Nanobody mutations against an Oxalobacteraceae restriction endonuclease

Target, a restriction endonuclease from Oxalobacteraceae (possibly one domain of it): MSLKKLRQLRRQAFEKQNHLCYYCKLPMWEQDQQQFARGQGVPARLVKYGRCTAEHLVARKDGGRDLPENIVAACLWCNASRHRGRQHCAPDPTAYKTRVSQLVGQGIWHPVIASKLARALT

Starting nanobody, numbered sequentially along the chain like the target: QVQLVESGGGLVQPGGSLRLSCVASGFTFTLYVDNWFRQAPGKEREFVAGVHSINNYTYYADSVKGRFTVSRDDAKNTVYLQMNSLKPEDTGVYYCKRFDIRADEDLWGQGTQVTVSS

In silico complex, binder last:
Amino acid sequence: MSLKKLRQLRRQAFEKQNHLCYYCKLPMWEQDQQQFARGQGVPARLVKYGRCTAEHLVARKDGGRDLPENIVAACLWCNASRHRGRQHCAPDPTAYKTRVSQLVGQGIWHPVIASKLARALT
Amino acid sequence: QVQLVESGGGLVQPGGSLRLSCVASGFTFTLYVDNWFRQAPGKEREFVAGVHSINNYTYYADSVKGRFTVSRDDAKNTVYLQMNSLKPEDTGVYYCKRFDIRADEDLWGQGTQVTVSS
């Protein structure tokens, strides 16, 4: 498995997802973080959390593979938050998506929640 | 009763320009992403350009960057695709698609034909 293939799967998911995170539905960026920060009204110190990452719905340690059906595009915040801690497994992706959507709707999920799009989602 | 209606397609010579319009009606939500897709005969539908309803963030397929511009006019509920420096490989049916962010749902227009030939 190659990093080139994983980046290709991420890019395909990113395009399919309208440049929005699979979980929180907030905008993401791949390469031009300054354009993203200005276009979305996100402070420079927070822009890294909107970086597009390859997210395994089933983690590799649980038998997940680098396949289109297992790879979505998720922002750095949602990806890191799903896998954080010393727990044995990441939360179920469907339950996590539902939970994140609820928290975004309450205005309490994301460091970039102050962005114009995030406020519109609350 | 929601719908998207594309117009502005036609026959044009290489190097020419066209402006496509996609008029949206019946929508009550304000959180969406509008996209243009195209489909050449015998090929799969491919992404062309997108614009977010909030902040007017735009993004493009590599094959059209610098030649095509997507834009929105909220007063007319219309999204545009300005196509310049057209090439024969731009030929195809162009579709407008609107993604409802809250509903997680796509809606498609019927398409408009663009033909670039000498």
């Amino acid at each position: 498995m190659s990093l080139k293939k994983l980046r290709q799967l991420r890019r395909q998911a990113f395009e399919k997802q309208n440049h929005l995170c699979y979980y929180c539905k907030l905008p993401m960026w791949e390469q031009d973080q300054q354009q993203f920060a200005r276009g979305q009204g996100v402070p420079a110190r927070l822009v890294k959390y909107g970086r597009c990452t390859a997210e395994h719905l089933v983690a590799r340690k649980d038998g997940g593979r680098d396949l289109p059906e297992n790879i979505v595009a998720a922002c750095l915040w949602c990806n890191a938050s799903r896998h954080r801690g010393r727990q044995h497994c990441a939360p179920d992706p469907t339950a996590y998506k539902t939970r994140v959507s609820q928290l975004v709707g309450q205005g309490i999920w994301h460091p970039v929640i102050a962005s114009k799009l995030a406020r519109a989602l609350t | 009763q929601v719908q998207l209606v594309e117009s502005g397609g036609g026959l044009v010579q290489p190097g020419g320009s066209l402006r496509l319009s996609c008029v949206a009606s019946g929508f009550t939500f304000t959180l969406y992403v509008d996209n243009w897709f195209r489909q050449a005969p015998g090929k799969e539908r491919e992404f062309v350009a997108g614009v977010h309803s909030i902040n007017n963030y735009t993004y493009y397929a590599d094959s059209v960057k610098g030649r095509f511009t997507v834009s929105r006019d909220d007063a007319k509920n219309t999204v545009y695709l300005q196509m310049n420096s057209l090439k024969p490989e731009d030929t195809g049916v162009y579709y407008c698609k609107r993604f409802d962010i809250r509903a997680d749902e796509d809606l498609w227009g019927q398409g408009t034909q663009v033909t670039v030939s000498s």

All structures and effects here come from computer prediction, with nothing measured in a lab.

1. Q: In the binder's CDR3, F99 rests against target N18 and L20, and D104 forms salt bridges with target K25 and K97. What is the predicted impact of F99H/D104W on binding strength?

A: It increases, and this candidate becomes the parent sequence. H99 hydrogen-bonds to target N18, while W104 trades the salt bridges for packing against target Q17, L20 and K25. Elsewhere, binder Y57 shifts from target H19 to F36 and G39, and binder H52 loses a hydrogen bond to the target N18 backbone. Histidine plausibly suits the polar asparagine, but neither mutation can take sole credit.

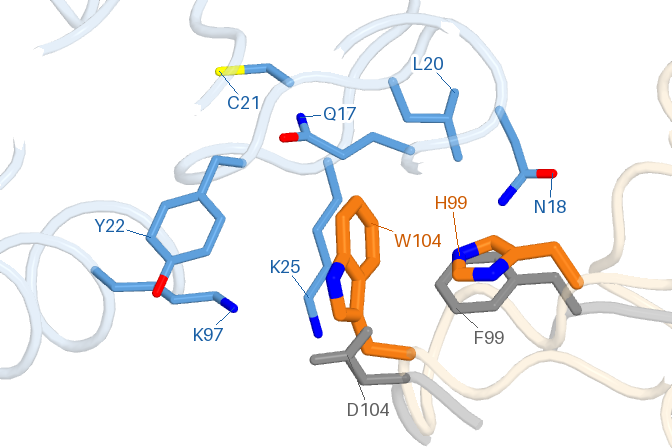
F99H/D104W near target N18, L20, K25 and K97, with old side chains gray, new ones orange and target residues blue. Dashes in these pictures mark polar contacts in a single prediction; the text counts only contacts that most of the models share.

2. Q: In CDR2, I54 lies against target K116 and L117, while N55 hydrogen-bonds to target Q40 and touches K116. Does I54Y/N55L damage predicted binding?

A: It does, severely, so the parent stays. No reliable complex emerges. Tyrosine may crowd the target helix, and leucine's side chain cannot hydrogen-bond, so either could be responsible.

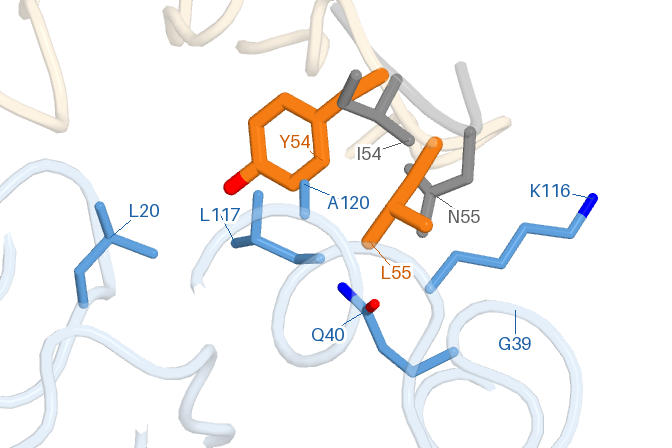
I54Y/N55L overlaid on the parent's pose, near target Q40, K116 and L117.

3. Q: CDR3 residue I101 contacts target L20 and L117. Is the I101F candidate's predicted binding stronger or weaker?

A: Much weaker, and the mutation is dropped. The binder cannot be placed with confidence. Phenylalanine keeps the hydrophobic character, so the likely problem is fitting a large, rigid ring beside the two leucines.

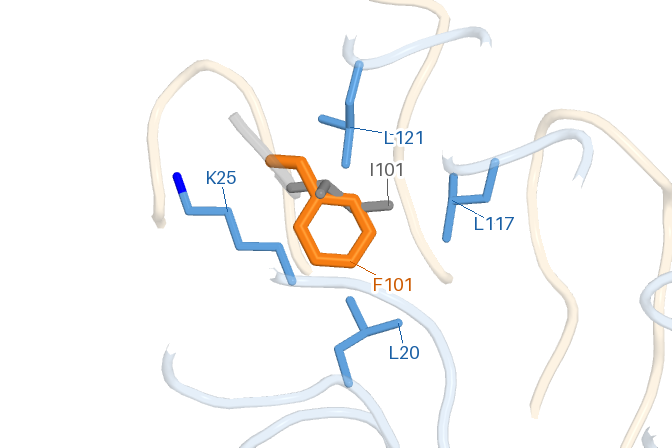
I101F overlaid on the parent's pose, near target L20 and L117.

4. Q: Y59 in CDR2 hydrogen-bonds to the backbone of target N18 and leans on H19, while binder I101 touches target L20 and L117. If I introduce Y59A/I101P, does predicted binding go down?

A: Yes, sharply, and the parent is kept. The model finds no convincing arrangement. Alanine removes both ring and hydroxyl, and proline may distort CDR3, but their effects cannot be separated.

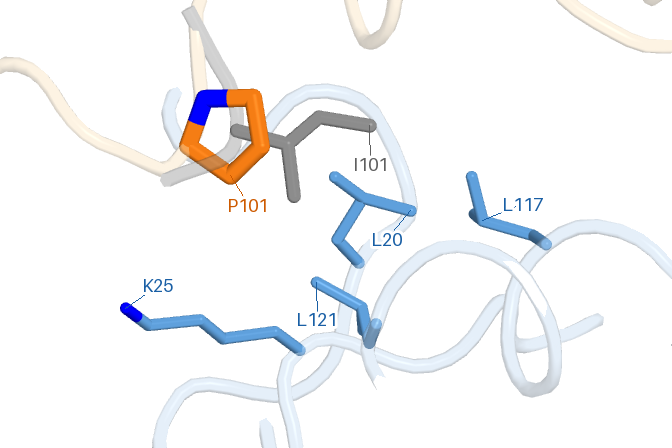
I101P overlaid on the parent's pose, near target L20 and L117.

5. Q: Binder Y59 touches target H19 and hydrogen-bonds to the N18 backbone. How does Y59F alone affect predicted binding strength?

A: It decreases, so tyrosine stays. F59 still sits against target N18 and H19, but the hydrogen bond is gone. The two side chains differ only by a hydroxyl, which suggests that this group helps hold the target loop.

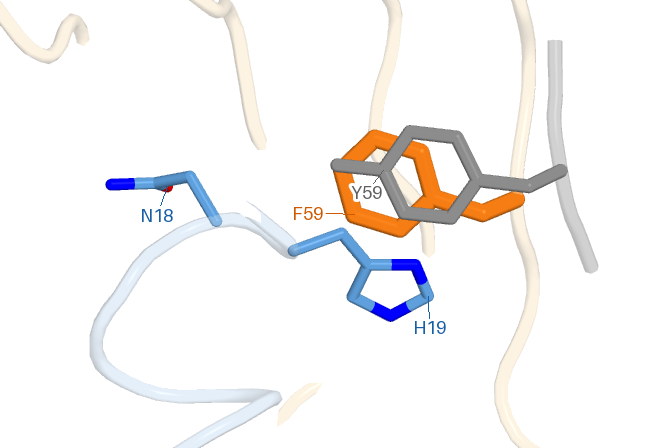
Y59F beside target N18 and H19.

6. Q: Binder I101 sits against target L20 and L117. Is I101W expected to harm binding?

A: Yes, badly, and the parent is unchanged. No trustworthy binding geometry results. Tryptophan is larger still than phenylalanine, supporting the inference that this site lacks room for an aromatic ring.

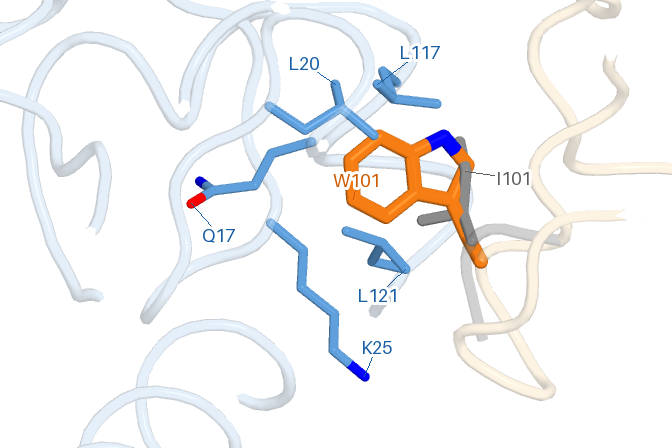
I101W overlaid on the parent's pose, near target L20, K25 and L117.

7. Q: H52 in CDR2 rests on target P27. Which word fits the H52M candidate's predicted binding, stronger or weaker?

A: Stronger, and it becomes the parent sequence. M52 touches the same proline, so the contacts alone do not explain the gain. With histidine's original hydrogen bond already lost, a flexible, nonpolar side chain may simply fit the proline ring better.

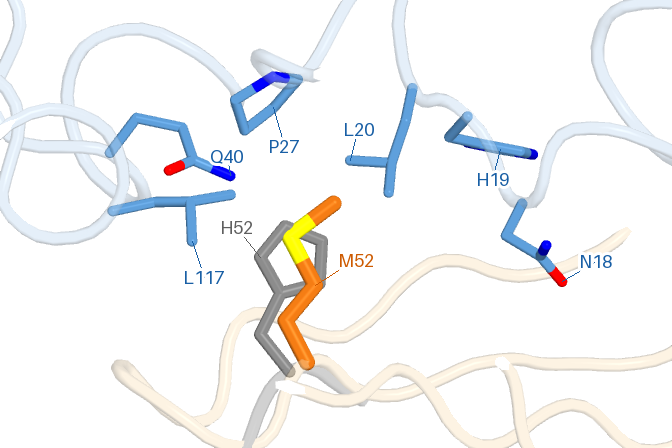
H52M near target N18, L20 and P27.

8. Q: With M52 in place, binder Y59 still bonds to the target N18 backbone and contacts H19. If I introduce Y59F into this parent, does predicted binding fall?

A: Yes, steeply, and the mutation is set aside. This time there is no dependable complex. The hydroxyl appears to matter in both backgrounds, though it is unclear why the penalty is larger here.

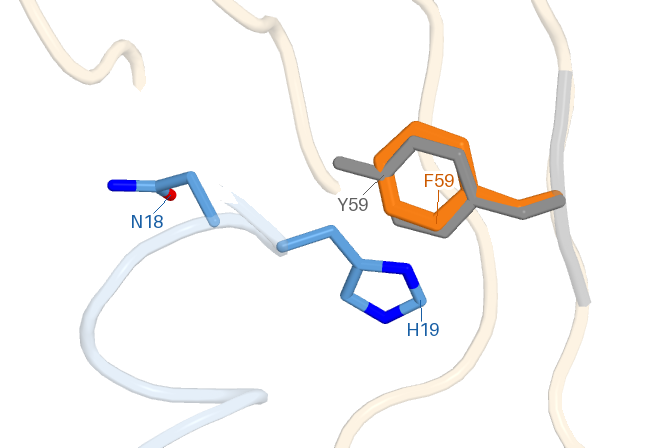
Y59F overlaid on the parent's pose, beside target N18 and H19.

9. Q: L31 in CDR1 touches target A120. Binder I54 contacts target K116 and L117, and its backbone hydrogen-bonds to K116. What does L31S/I54L do to predicted binding strength?

A: It decreases greatly, so the parent stands. The binder's position becomes uncertain. Both residues face the target's C-terminal helix, where serine offers less nonpolar surface and leucine branches differently from isoleucine. Either change might loosen the fit.

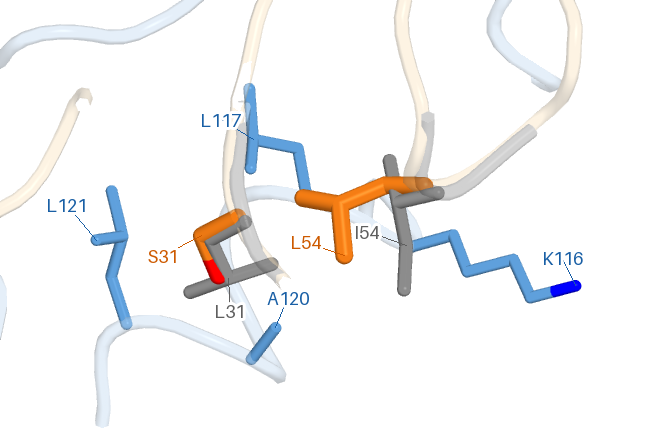
L31S/I54L overlaid on the parent's pose, near target K116, L117 and A120.

10. Q: Binder I101 now contacts target L20, K25 and L117. Does I101V damage predicted binding?

A: It doesn't; binding is about the same, and the parent keeps isoleucine. V101 loses target L117 but retains L20 and K25. Valine is similarly branched and one carbon smaller, so the site seems to tolerate trimming better than added bulk.

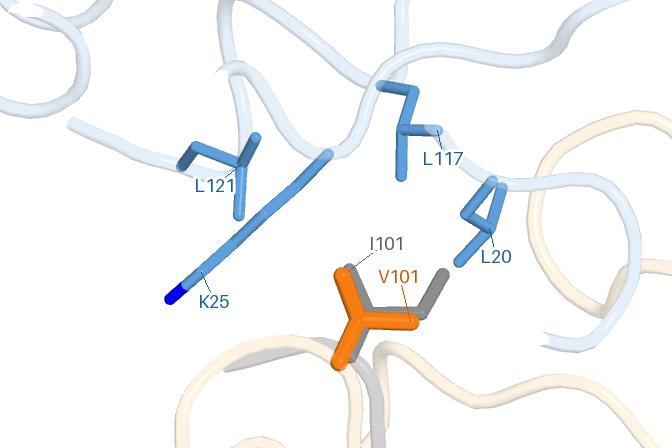
I101V near target L20, K25 and L117.

11. Q: Y57 in CDR2 lies against target F36, G39 and Q40. Is binding predicted to be stronger or weaker with Y57W?

A: Far weaker, and tyrosine is retained. The model cannot settle on a bound structure. Glycine lets a ring lie close to the target helix, and tryptophan's wider double ring may not fit the same space.

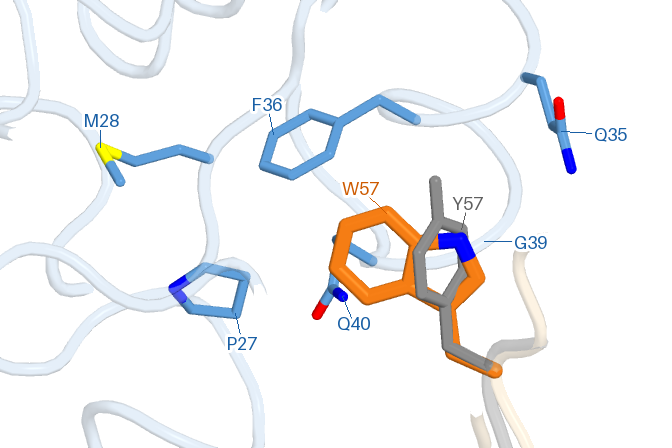
Y57W overlaid on the parent's pose, near target F36, G39 and Q40.

12. Q: Binder I54 packs against target K116 and L117, with a backbone hydrogen bond to K116. If I introduce I54S, does predicted binding go down?

A: Yes, a long way, and the parent stays. No credible complex is found. Serine could still make a backbone bond, so the likely loss is isoleucine's nonpolar contact with the leucine and the lysine's carbon chain.

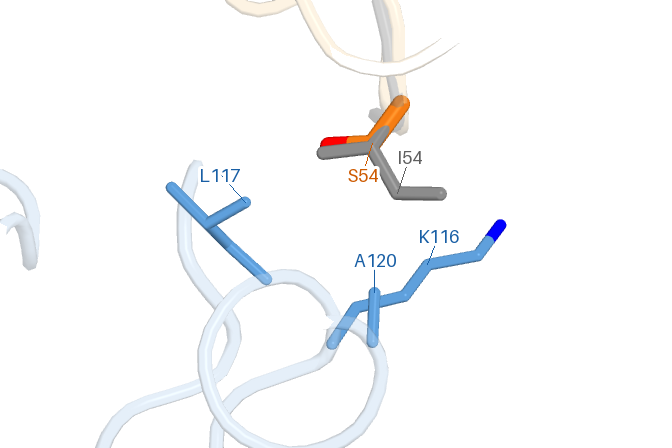
I54S overlaid on the parent's pose, near target K116 and L117.

13. Q: D106 in CDR3 hydrogen-bonds to target N18. What is the expected impact of D106E on binding strength?

A: It falls sharply, so aspartate stays. The binder has no well-defined placement. The charge is unchanged, which suggests that one extra carbon misplaces the carboxylate in the polar cluster around target N18.

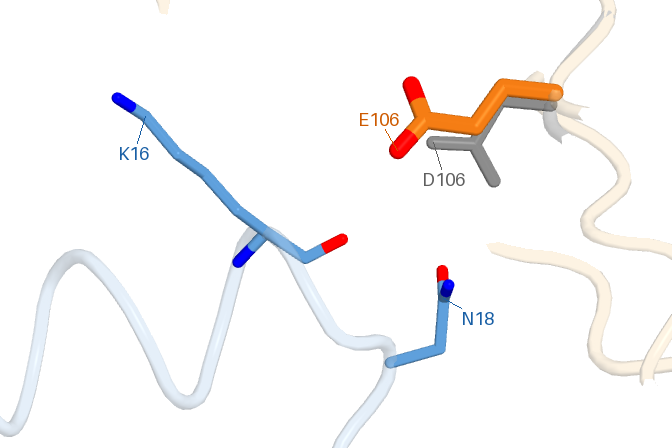
D106E overlaid on the parent's pose, near target K16 and N18.

14. Q: Binder Y59 engages target H19 and the N18 backbone, and binder I101 touches target L20, K25 and L117. Does Y59F/I101V hurt predicted binding?

A: It does, heavily, and neither mutation is kept. F59 touches only target H19, and V101 only target L20. In this parent I101V alone is neutral and Y59F alone is very harmful, so the missing hydroxyl is the likelier cause.

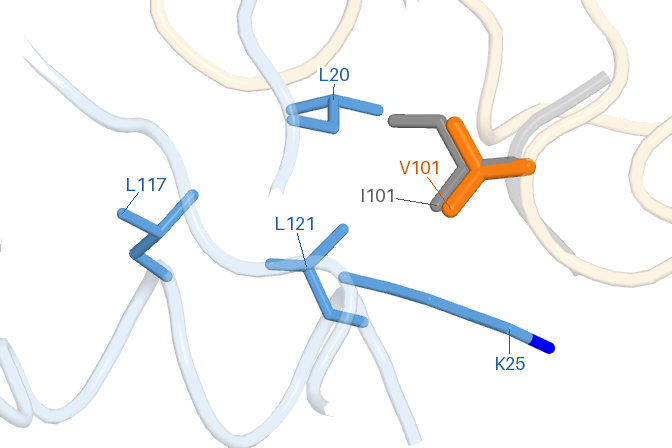
I101V near target L20, K25 and L117.

15. Q: Binder M52 rests on target P27, and binder W104 covers target Q17, L20, Y22 and K25. Is predicted binding stronger or weaker with M52N/W104D?

A: Much weaker, leaving the parent in place. The modelled complex is unreliable. Both mutations replace nonpolar bulk with a short polar side chain, and this pair cannot show which is responsible.

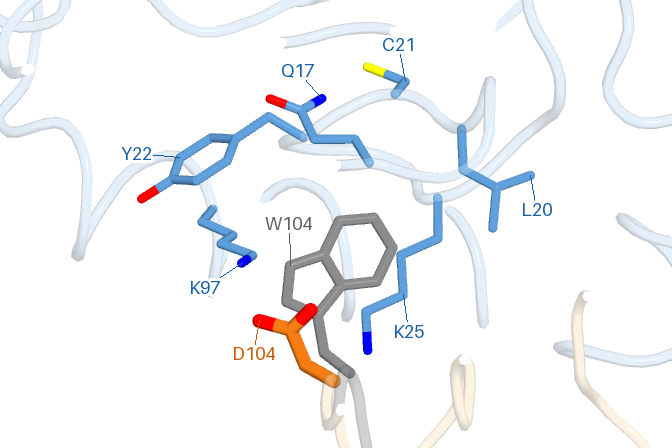
W104D overlaid on the parent's pose, near target L20, Y22, K25 and K97.

16. Q: Binder I101 touches target L20, K25 and L117, and binder W104 lies on target Q17, L20, Y22 and K25. If I introduce I101V/W104D, does predicted binding go down?

A: No, it goes up, and this becomes the parent sequence. V101 holds target L20 and K25, while D104 regains a salt bridge with target K97. The charge pairing may help, but W104D is not tested alone. Since aspartate is acceptable here, M52N becomes the stronger suspect in candidate 15.

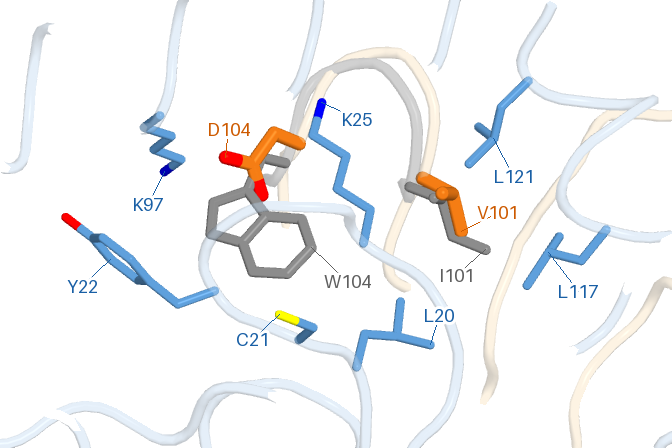
I101V/W104D near target L20, K25, K97 and L117.

17. Q: Binder H99 both packs against and hydrogen-bonds to target N18. How does H99F change predicted binding strength?

A: It decreases greatly, so histidine stays. F99 touches target N18 and L20 without the hydrogen bond. Binder I54 also loses contact with target K116, and binder V101 with target L20. This single reversal shows that the prediction favors histidine here, probably for its polar ring.

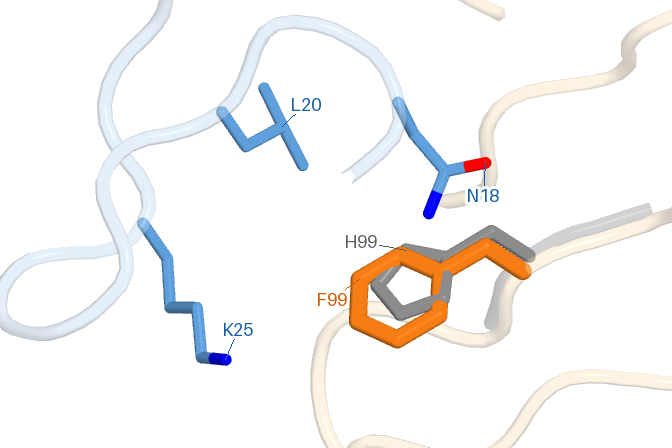
H99F near target N18, L20 and K25.

18. Q: In CDR1, L31 contacts target L117, A120 and L121, and N35 hydrogen-bonds to target N18. Is L31V/N35H predicted to damage binding?

A: Yes, substantially, and the parent is retained. V31 reaches only target A120, and H35 touches target N18 without a hydrogen bond. Binder K97 also loses its bond to the target K16 backbone, among other shifts. Shorter reach and a disturbed polar network could both contribute.

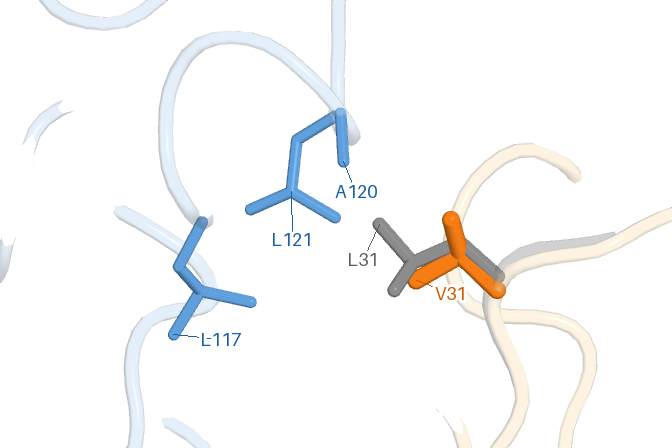
L31V near target L117, A120 and L121.

19. Q: Binder N55 hydrogen-bonds to target Q40, and binder Y59 rests on target H19. Is the N55Y/Y59T candidate's predicted binding stronger or weaker?

A: Far weaker, so the parent stays. The model gives no clear docking. Tyrosine may be too bulky to replace the amide pairing at 55, and threonine may be too short at 59, but neither is isolated.

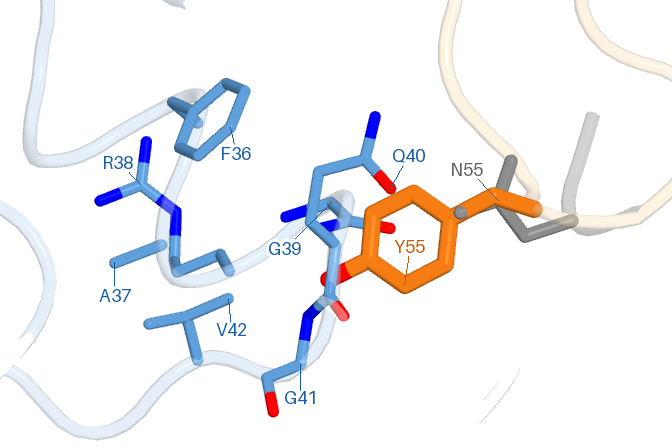
N55Y overlaid on the parent's pose, near target F36, G39 and Q40.

The best design is candidate 16, which differs from the start by H52M/F99H/I101V. It has a confidently modelled interface and far better predicted binding than the starting nanobody.

Final sequence: QVQLVESGGGLVQPGGSLRLSCVASGFTFTLYVDNWFRQAPGKEREFVAGVMSINNYTYYADSVKGRFTVSRDDAKNTVYLQMNSLKPEDTGVYYCKRHDVRADEDLWGQGTQVTVSS

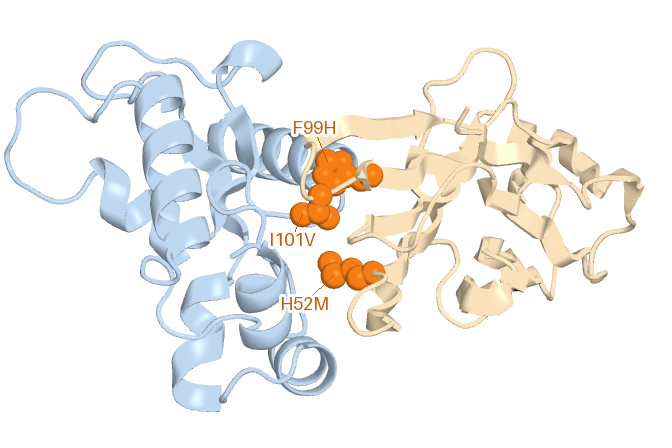
The final complex, with the target pale blue, the binder pale orange and side chains that differ from the start as orange spheres.

The predictions favor a binder that surrounds target N18 with well-placed polar groups. Binder N35, K97 and H99 hydrogen-bond to it in the final model, and histidine is clearly preferred to phenylalanine at 99. Aspartate is preferred to glutamate at 106, and tyrosine to phenylalanine at 59, although the final model shows Y59 only resting on target H19.

Around this center, the predictions favor nonpolar side chains of the right size: M52 on target P27, valine or isoleucine at 101 by target L20 and K25, and L31 and I54 on the helix spanning target K116 to L121. Binder Y57 and N55 meet the helix carrying target F36 and Q40, and binder D104 pairs with target K97. Support for L31, N35, N55 and D104 comes only from contacts and paired mutations.

The changes the predictions argue against are large aromatics at 101, tryptophan at 57, serine at 54, lengthening D106, and giving up the hydrogen-bonding groups at 59 and 99.